Designing a nanobody against a bacterial ASCH domain-containing protein

The target is a bacterial ASCH domain-containing protein: MKSRTYTGINIQWPISEEITSGRKTIETRTYALPEKFLNQEMLLIETPGKSQAFKSRIVAIIKFVSSTEYKSKTEFYKDVSKHLVDKNSPWAWKDKKKYGWGVKVIKTFSPPIEFKGKKGIVYTKNISVDHWN

The starting nanobody, numbered sequentially like the target, is: QVQLVESGGGLVQAGGSLRLSCAASESSFSILAMGWFRQAPGPEREFVATITWSDGTTYYRNSVKGRFTISRDNAKNTVYLQMNNMKPEDTAVYYCAAQTQRVGPGVRIRVYWGQGTQVTVSS

Predicted complex (target, then binder):
């Protein structure tokens, strides 16, 4: 099978697992989904949390299918069953608008695809990957 | 290029054991993981087990958990698969695989495969 080139998005465990399991269907951000990513297949790069040595791994192909601006705290928390961000979360509604990015899982990788990632970035461009299967 | 040399296949009676080995020959690339896949008669090569090279994290197909054990010897660039309590459904060609990351522009992740070794479990 021929390789494809992807952009990967770093999402920290366990939030990454909430997405791959299907429990989290909305990824929350403080900005709208960039138009270039709408309906584009991307790699979900699972990071292990705050560490000086990264052991990032590619766990899925995902697609962001929508971007919704939440107009109020009330609107935001009506979707708690989808984004899994409650009032005690570090990502709770505070002084900035929230956007919900609808996310679909296209394929999961079992086992994960290992790779050496860079710290301090959200996106990794130009990933060419042979998958195990 | 990574070359993979497999050994240890053969014929075993049900309930028996085999140990597979696979050595990565003169690897100048970063090996990120190694593992085993198998192909029975039929179209699909299926995952059996992998081990993450840096920290020894293991992954197993559910049907082999508790019977198969993957391990590594980093000094020898070698991965092993200990197969115990073997069943006729374990009969397959077993392929060693190595996942590497190449130096260059972007991120280039490649998988290299061995030639395969036949494992046959008689009833």
């Amino acid at each position: 099978m021929k390789s494809r080139t992807y952009t990967g998005i770093n999402i920290q465990w366990p939030i990454s697992e909430e997405i791959t399991s299907g429990r989290k269907t909305i990824e929350t951000r403080t900005y709208a989904l960039p138009e270039k990513f709408l309906n584009q297949e991307m790699l979900l790069i699972e990071t292990p949390g705050k560490s000086q040595a990264f052991k990032s791994r590619i766990v899925a192909i995902i697609k962001f299918v929508s971007s919704t601006e939440y107009k109020s705290k009330t609107e935001f928390y009506k979707d708690v069953s989808k984004h899994l961000v409650d009032k005690n979360s570090p990502w709770a509604w505070k002084d900035k608008k929230k956007y919900g990015w609808g996310v679909k899982v296209i394929k999961t990788f079992s086992p994960p695809i290992e790779f050496k990632g860079k710290k301090g970035i959200v996106y990794t461009k130009n990933i060419s990957v042979d998958h195990w299967n | 290029q990574v070359q993979l040399v497999e050994s240890g296949g053969g014929l075993v009676q049900a309930g028996g054991s085999l140990r597979l080995s696979c050595a990565a020959s003169e690897s100048s690339f970063s090996i990120l993981a190694m593992g085993w896949f198998r192909q029975a008669p039929g179209p699909e090569r299926e995952f059996v087990a992998t081990i993450t090279w840096s920290d020894g994290t293991t992954y197993y197909r559910n049907s082999v958990k508790g019977r198969f054990t993957i391990s590594r010897d980093n000094a020898k660039n070698t991965v092993y698969l200990q197969m115990n309590n073997m069943k006729p459904e374990d009969t397959a060609v077993y392929y060693c695989a190595a996942q590497t990351q190449r130096v260059g522009p972007g991120v280039r992740i490649r998988v290299y495969w061995g030639q395969g070794t036949q494992v046959t479990v008689s009833s």

All structures here are computed, and the binding outcomes are predictions drawn from them rather than measurements.

Problem: How does the binder edit Y59F change affinity for the target?

Solution: Predicted affinity stays about the same. In CDR2, Y59 hydrogen-bonds to target R57 and rests against target P111 and P112. Phenylalanine loses the bond but keeps the proline contacts, suggesting that the hydroxyl is dispensable. The starting nanobody remains the baseline.

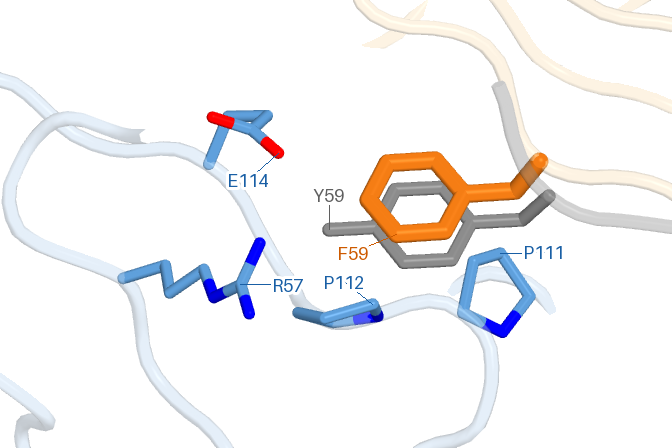
Y59F is shown with the old side chain gray, the new one orange, and target R57, P111 and P112 blue. These views use one predicted model apiece and draw its polar contacts as dashes; a bond that most other predictions lack is treated as absent in the text.

Problem: With Y59W, does the binder become less sticky?

Solution: No, it is predicted to be about equally sticky. Tryptophan covers the same prolines and leans on target R57 instead of hydrogen-bonding to it, while binder W113 gains contact with target W132. The larger ring brings no clear benefit, so the baseline stands.

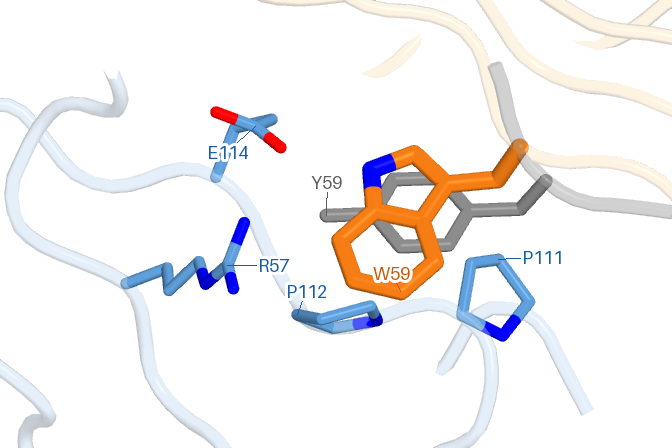
Y59W is shown beside target R57, P111 and P112.

Problem: Should we expect I109L to leave binding intact, or change it?

Solution: Expect a change for the better. This CDR3 residue keeps its backbone hydrogen bonds to target S128 and D130 and its contact with V129, but trades target I113 for F115. Leucine branches farther from the backbone, which may suit this hydrophobic patch. I109L joins the baseline.

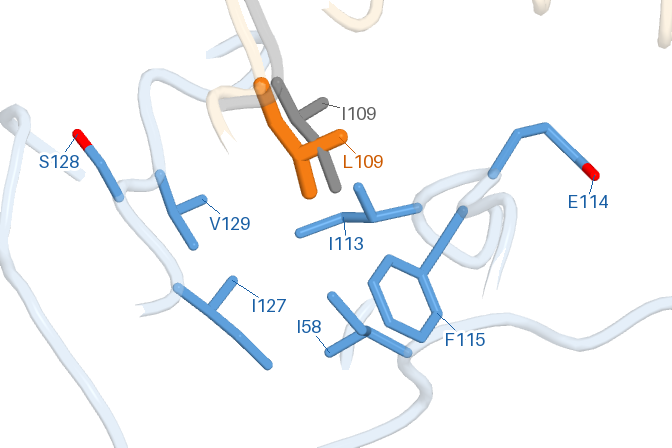
I109L is shown with target I113, F115, S128 and V129.

Problem: How does the R110S design bind compared with the baseline?

Solution: It is predicted to bind more tightly. In CDR3, arginine hydrogen-bonds to target S128, whereas serine only grazes target D130. Binder L32 also loses contact with target K116. These changes do not explain the gain. R110S is carried forward.

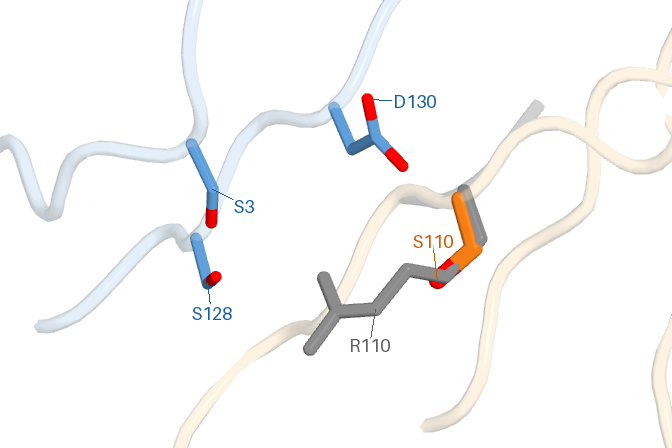
R110S is shown near target S3, S128 and D130.

Problem: Does Q99R+Q101H+V111I hold onto the target as well as the baseline?

Solution: No, its modelled hold is weaker. Within CDR3, R99 keeps target W132 and adds I113, while I111 keeps target W132 but shifts its packing from H131 to D130. Binder H101 still touches target K116 but lacks glutamine's hydrogen bond to its backbone. That loss may matter, though no edit is isolated. None is kept.

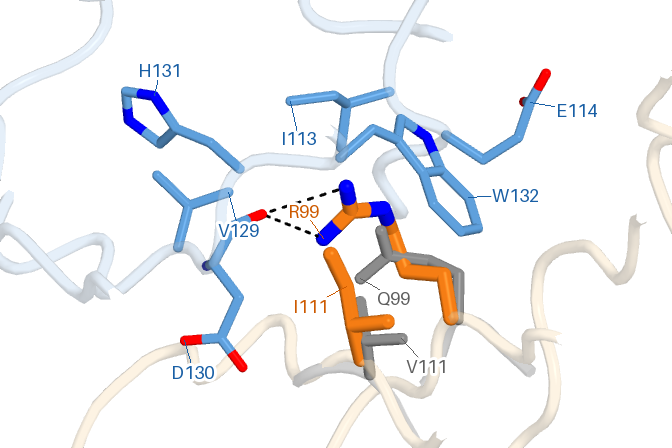
Q99R and V111I are shown with target I113, D130, H131 and W132.

Problem: What does L32S do to affinity?

Solution: It lowers predicted affinity sharply. In CDR1, leucine lies against target E114 and F115, while serine scarcely reaches E114. Binder T52 also loses target E114, and binder D55 loses its salt bridge to target K55. Leucine's nonpolar bulk probably helps seat both CDR1 and CDR2, and it stays.

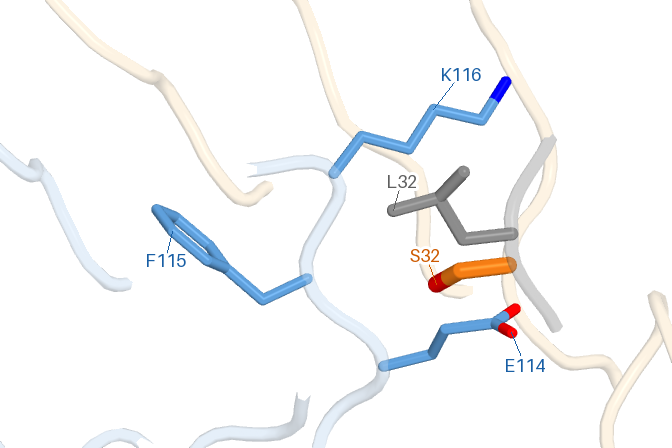
L32S is shown beside target E114, F115 and K116.

Problem: With M34L+Y59V+G106S, does the binder become less sticky?

Solution: Yes, much less, the prediction says. Binder M34 and G106 only brush target W132 and N126, respectively, but Y59 engages target R57, P111 and P112. None of the replacements makes a lasting contact. Since phenylalanine and tryptophan are tolerated at 59, losing the ring is a plausible cause, though the other edits may contribute. The baseline stands.

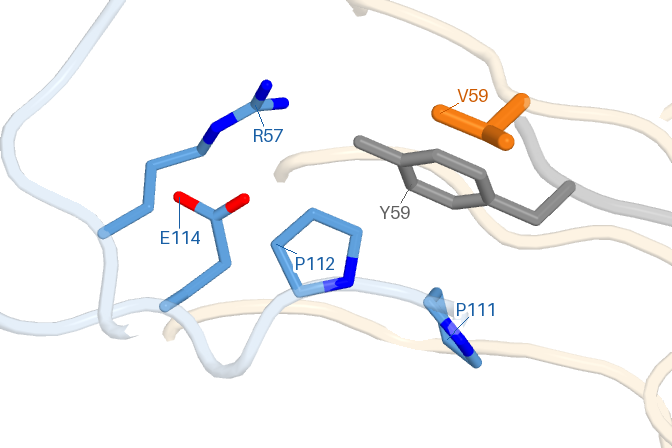
Y59V is shown with target R57, P111 and P112.

Problem: Should we expect L109F to preserve binding, or alter it?

Solution: Expect it to worsen. Phenylalanine retains leucine's contacts and adds target I58, I113 and I127. Elsewhere, some new contacts form, but binder L32 leaves target E114 and F115, and binder F47 leaves target P111. Accommodating the ring may shift the rest of the nanobody. L109 remains.

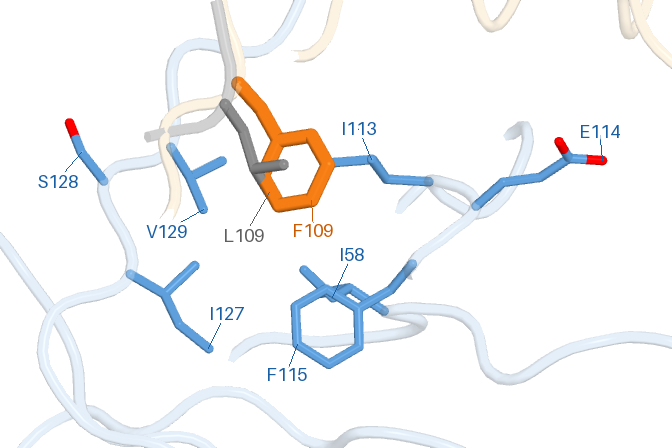
L109F is shown among target I58, I113, F115, I127 and V129.

Problem: How does A98L+G106K+V107R bind relative to the baseline?

Solution: Its computed binding is far weaker. In CDR3, A98 and G106 lightly touch target W132 and N126, and their replacements find no stable partner. R107 keeps target F115 but swaps I127 for T124 and loses the backbone bond to N126. A long, charged side chain may disturb the pairing with this target strand, although the edits cannot be separated. All are dropped.

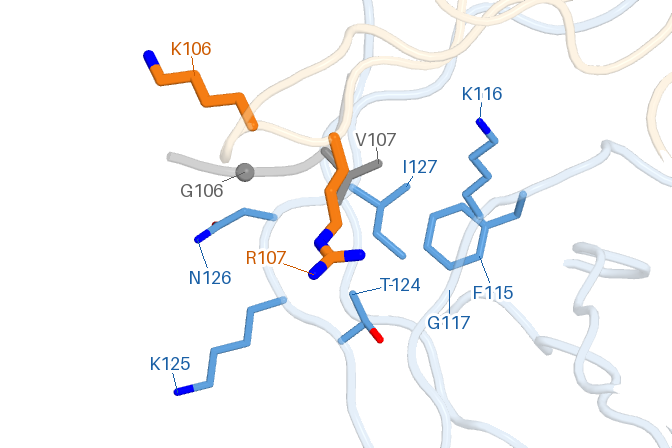
V107R and G106K are shown with target F115, T124, N126 and I127.

Problem: Does the Q101E design still hold on as well as before?

Solution: No, it is predicted to hold less well. Like glutamine, glutamate touches target K116 and hydrogen-bonds to its backbone, so the local contacts do not explain the decline. Elsewhere, binder L32, A97 and V107 lose target F115, W132 and I127, respectively. Placing an acid beside a lysine does not guarantee a gain, and Q101 stays.

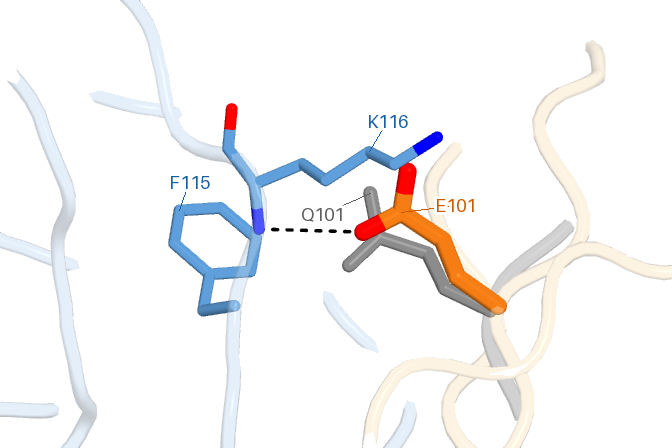
Q101E is shown beside target F115 and K116.

Problem: How does A33W+T50F+V111A change affinity?

Solution: Predicted affinity falls steeply. In the baseline, A33 in CDR1, T50 in CDR2 and V111 in CDR3 all touch target W132. The edited binder cannot be placed reliably, so its contacts are unknown. The large rings might crowd out W132 while alanine withdraws support from it. The baseline is unchanged.

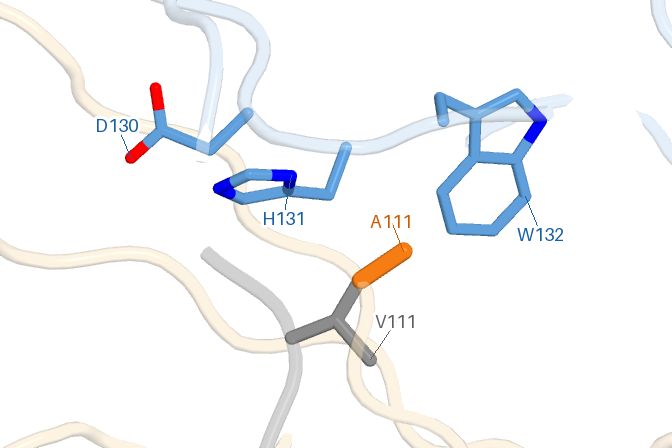
V111A is shown with target D130, H131 and W132.

Problem: With D55G+P105S+V107I, does the binder become less sticky?

Solution: No, it is predicted to become stickier. G55 in CDR2 gives up the salt bridge to target K55, and CDR3 position 105 has no persistent contact before or after. I107 keeps target F115 and the backbone bonds to N126 and S128, but loses I127. The contacts offer no clear reason for the gain, and no single edit can take credit. All three enter the baseline.

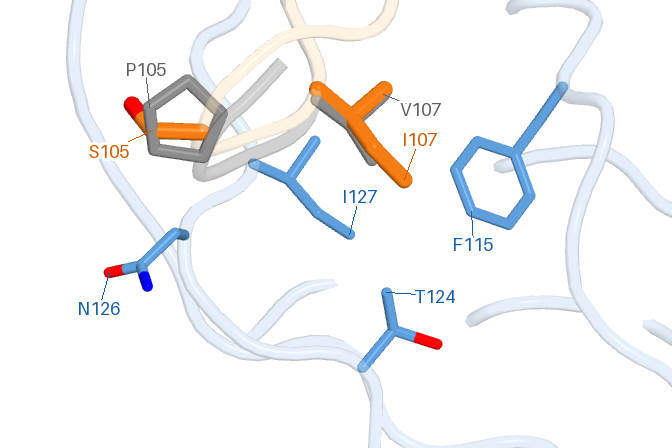
V107I and P105S are shown with target F115, N126 and I127.

Problem: Should we expect Y59F+I107L+L109K to leave binding intact, or change it?

Solution: Expect a large change for the worse. No trustworthy arrangement of the complex emerges. In the baseline, I107 touches target F115, and L109 sits against target F115, I127 and V129. Y59F alone makes little difference in the starting nanobody, so suspicion falls on lysine's charge in this oily patch, though I107L may contribute. None is kept.

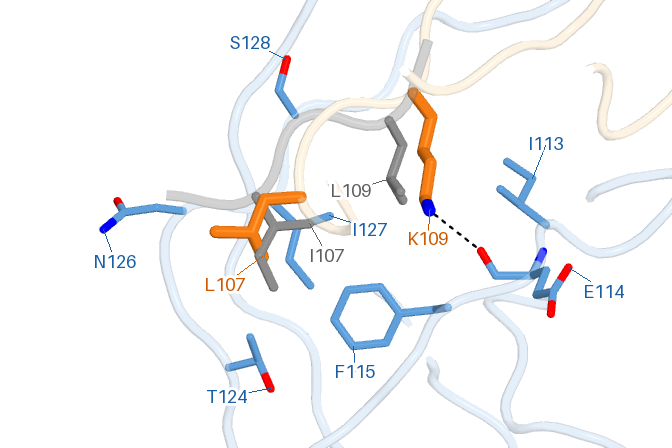
L109K and I107L are shown with target F115, N126, I127 and S128.

Problem: How does the L109T design bind compared with the baseline?

Solution: It is predicted to bind far more weakly. Threonine preserves the backbone pairing with target S128 and D130 and adds hydrogen bonds to their backbones, but loses leucine's packing against target F115, I127 and V129. Extra polar bonds apparently cannot replace that hydrophobic fit. L109 stays.

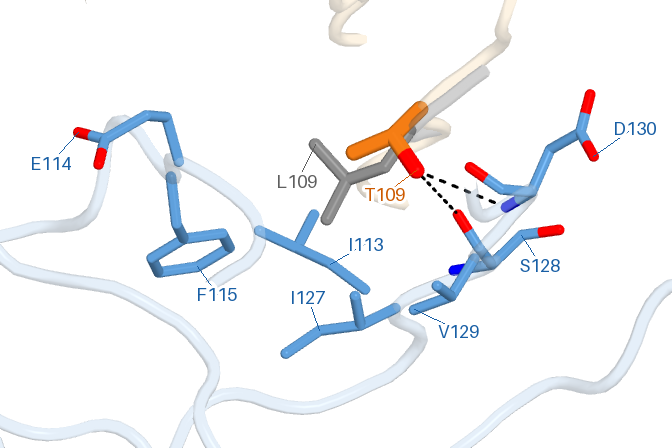
L109T is shown with target F115, I127, S128, V129 and D130.

Problem: Does the I107M design grip the target as well as before?

Solution: No, its modelled grip is weaker. Methionine keeps the contact with target F115 and the backbone bonds to N126 and S128, leaving the decline unexplained by contacts. Beta-branched valine and isoleucine may favor the extended backbone better than flexible methionine does. I107 is retained.

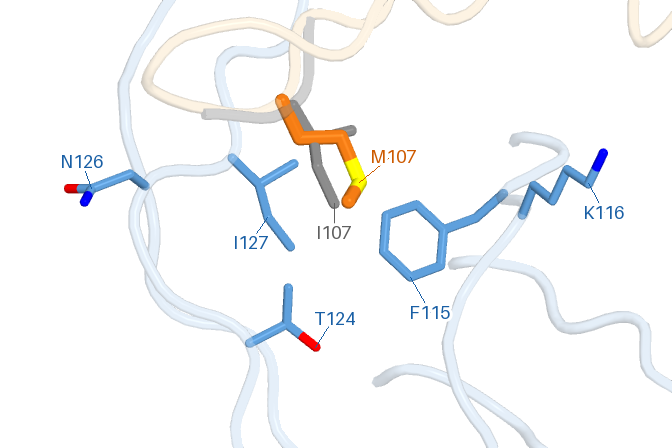
I107M is shown near target F115, N126 and I127.

The best design carries D55G+P105S+V107I+I109L+R110S: QVQLVESGGGLVQAGGSLRLSCAASESSFSILAMGWFRQAPGPEREFVATITWSGGTTYYRNSVKGRFTISRDNAKNTVYLQMNNMKPEDTAVYYCAAQTQRVGSGIRLSVYWGQGTQVTVSS

It is predicted to bind far better than the starting nanobody, with moderate confidence in the modelled interface.

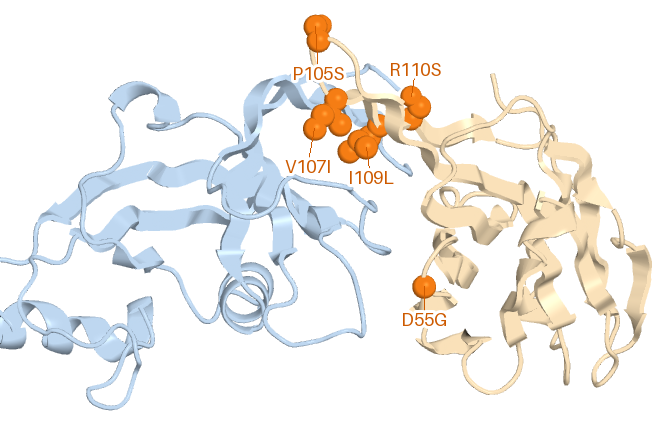
The final complex shows the target in pale blue, the binder in pale orange, and side chains that differ from the start as orange spheres.

What does this target want from a binder? The predictions favor a CDR3 that pairs its backbone with target N126, S128 and D130 and lays aliphatic side chains against target F115, I127 and V129. Leucine fares best at binder position 109, while isoleucine or valine suits 107. They also favor binder L32 against target E114 and F115, glutamine at 101 beside target K116, serine over arginine at binder 110, and an aromatic ring at 59 over target P111 and P112. Binder F37, A97, Q99 and V111 cradle target W132.

The predictions argue against serine at binder position 32, glutamate at 101, methionine at 107, and threonine or phenylalanine at 109. Less certainly, because those edits come in groups, they discourage positive charge at 107 or 109 and bulky rings at 33 and 50, beside target W132.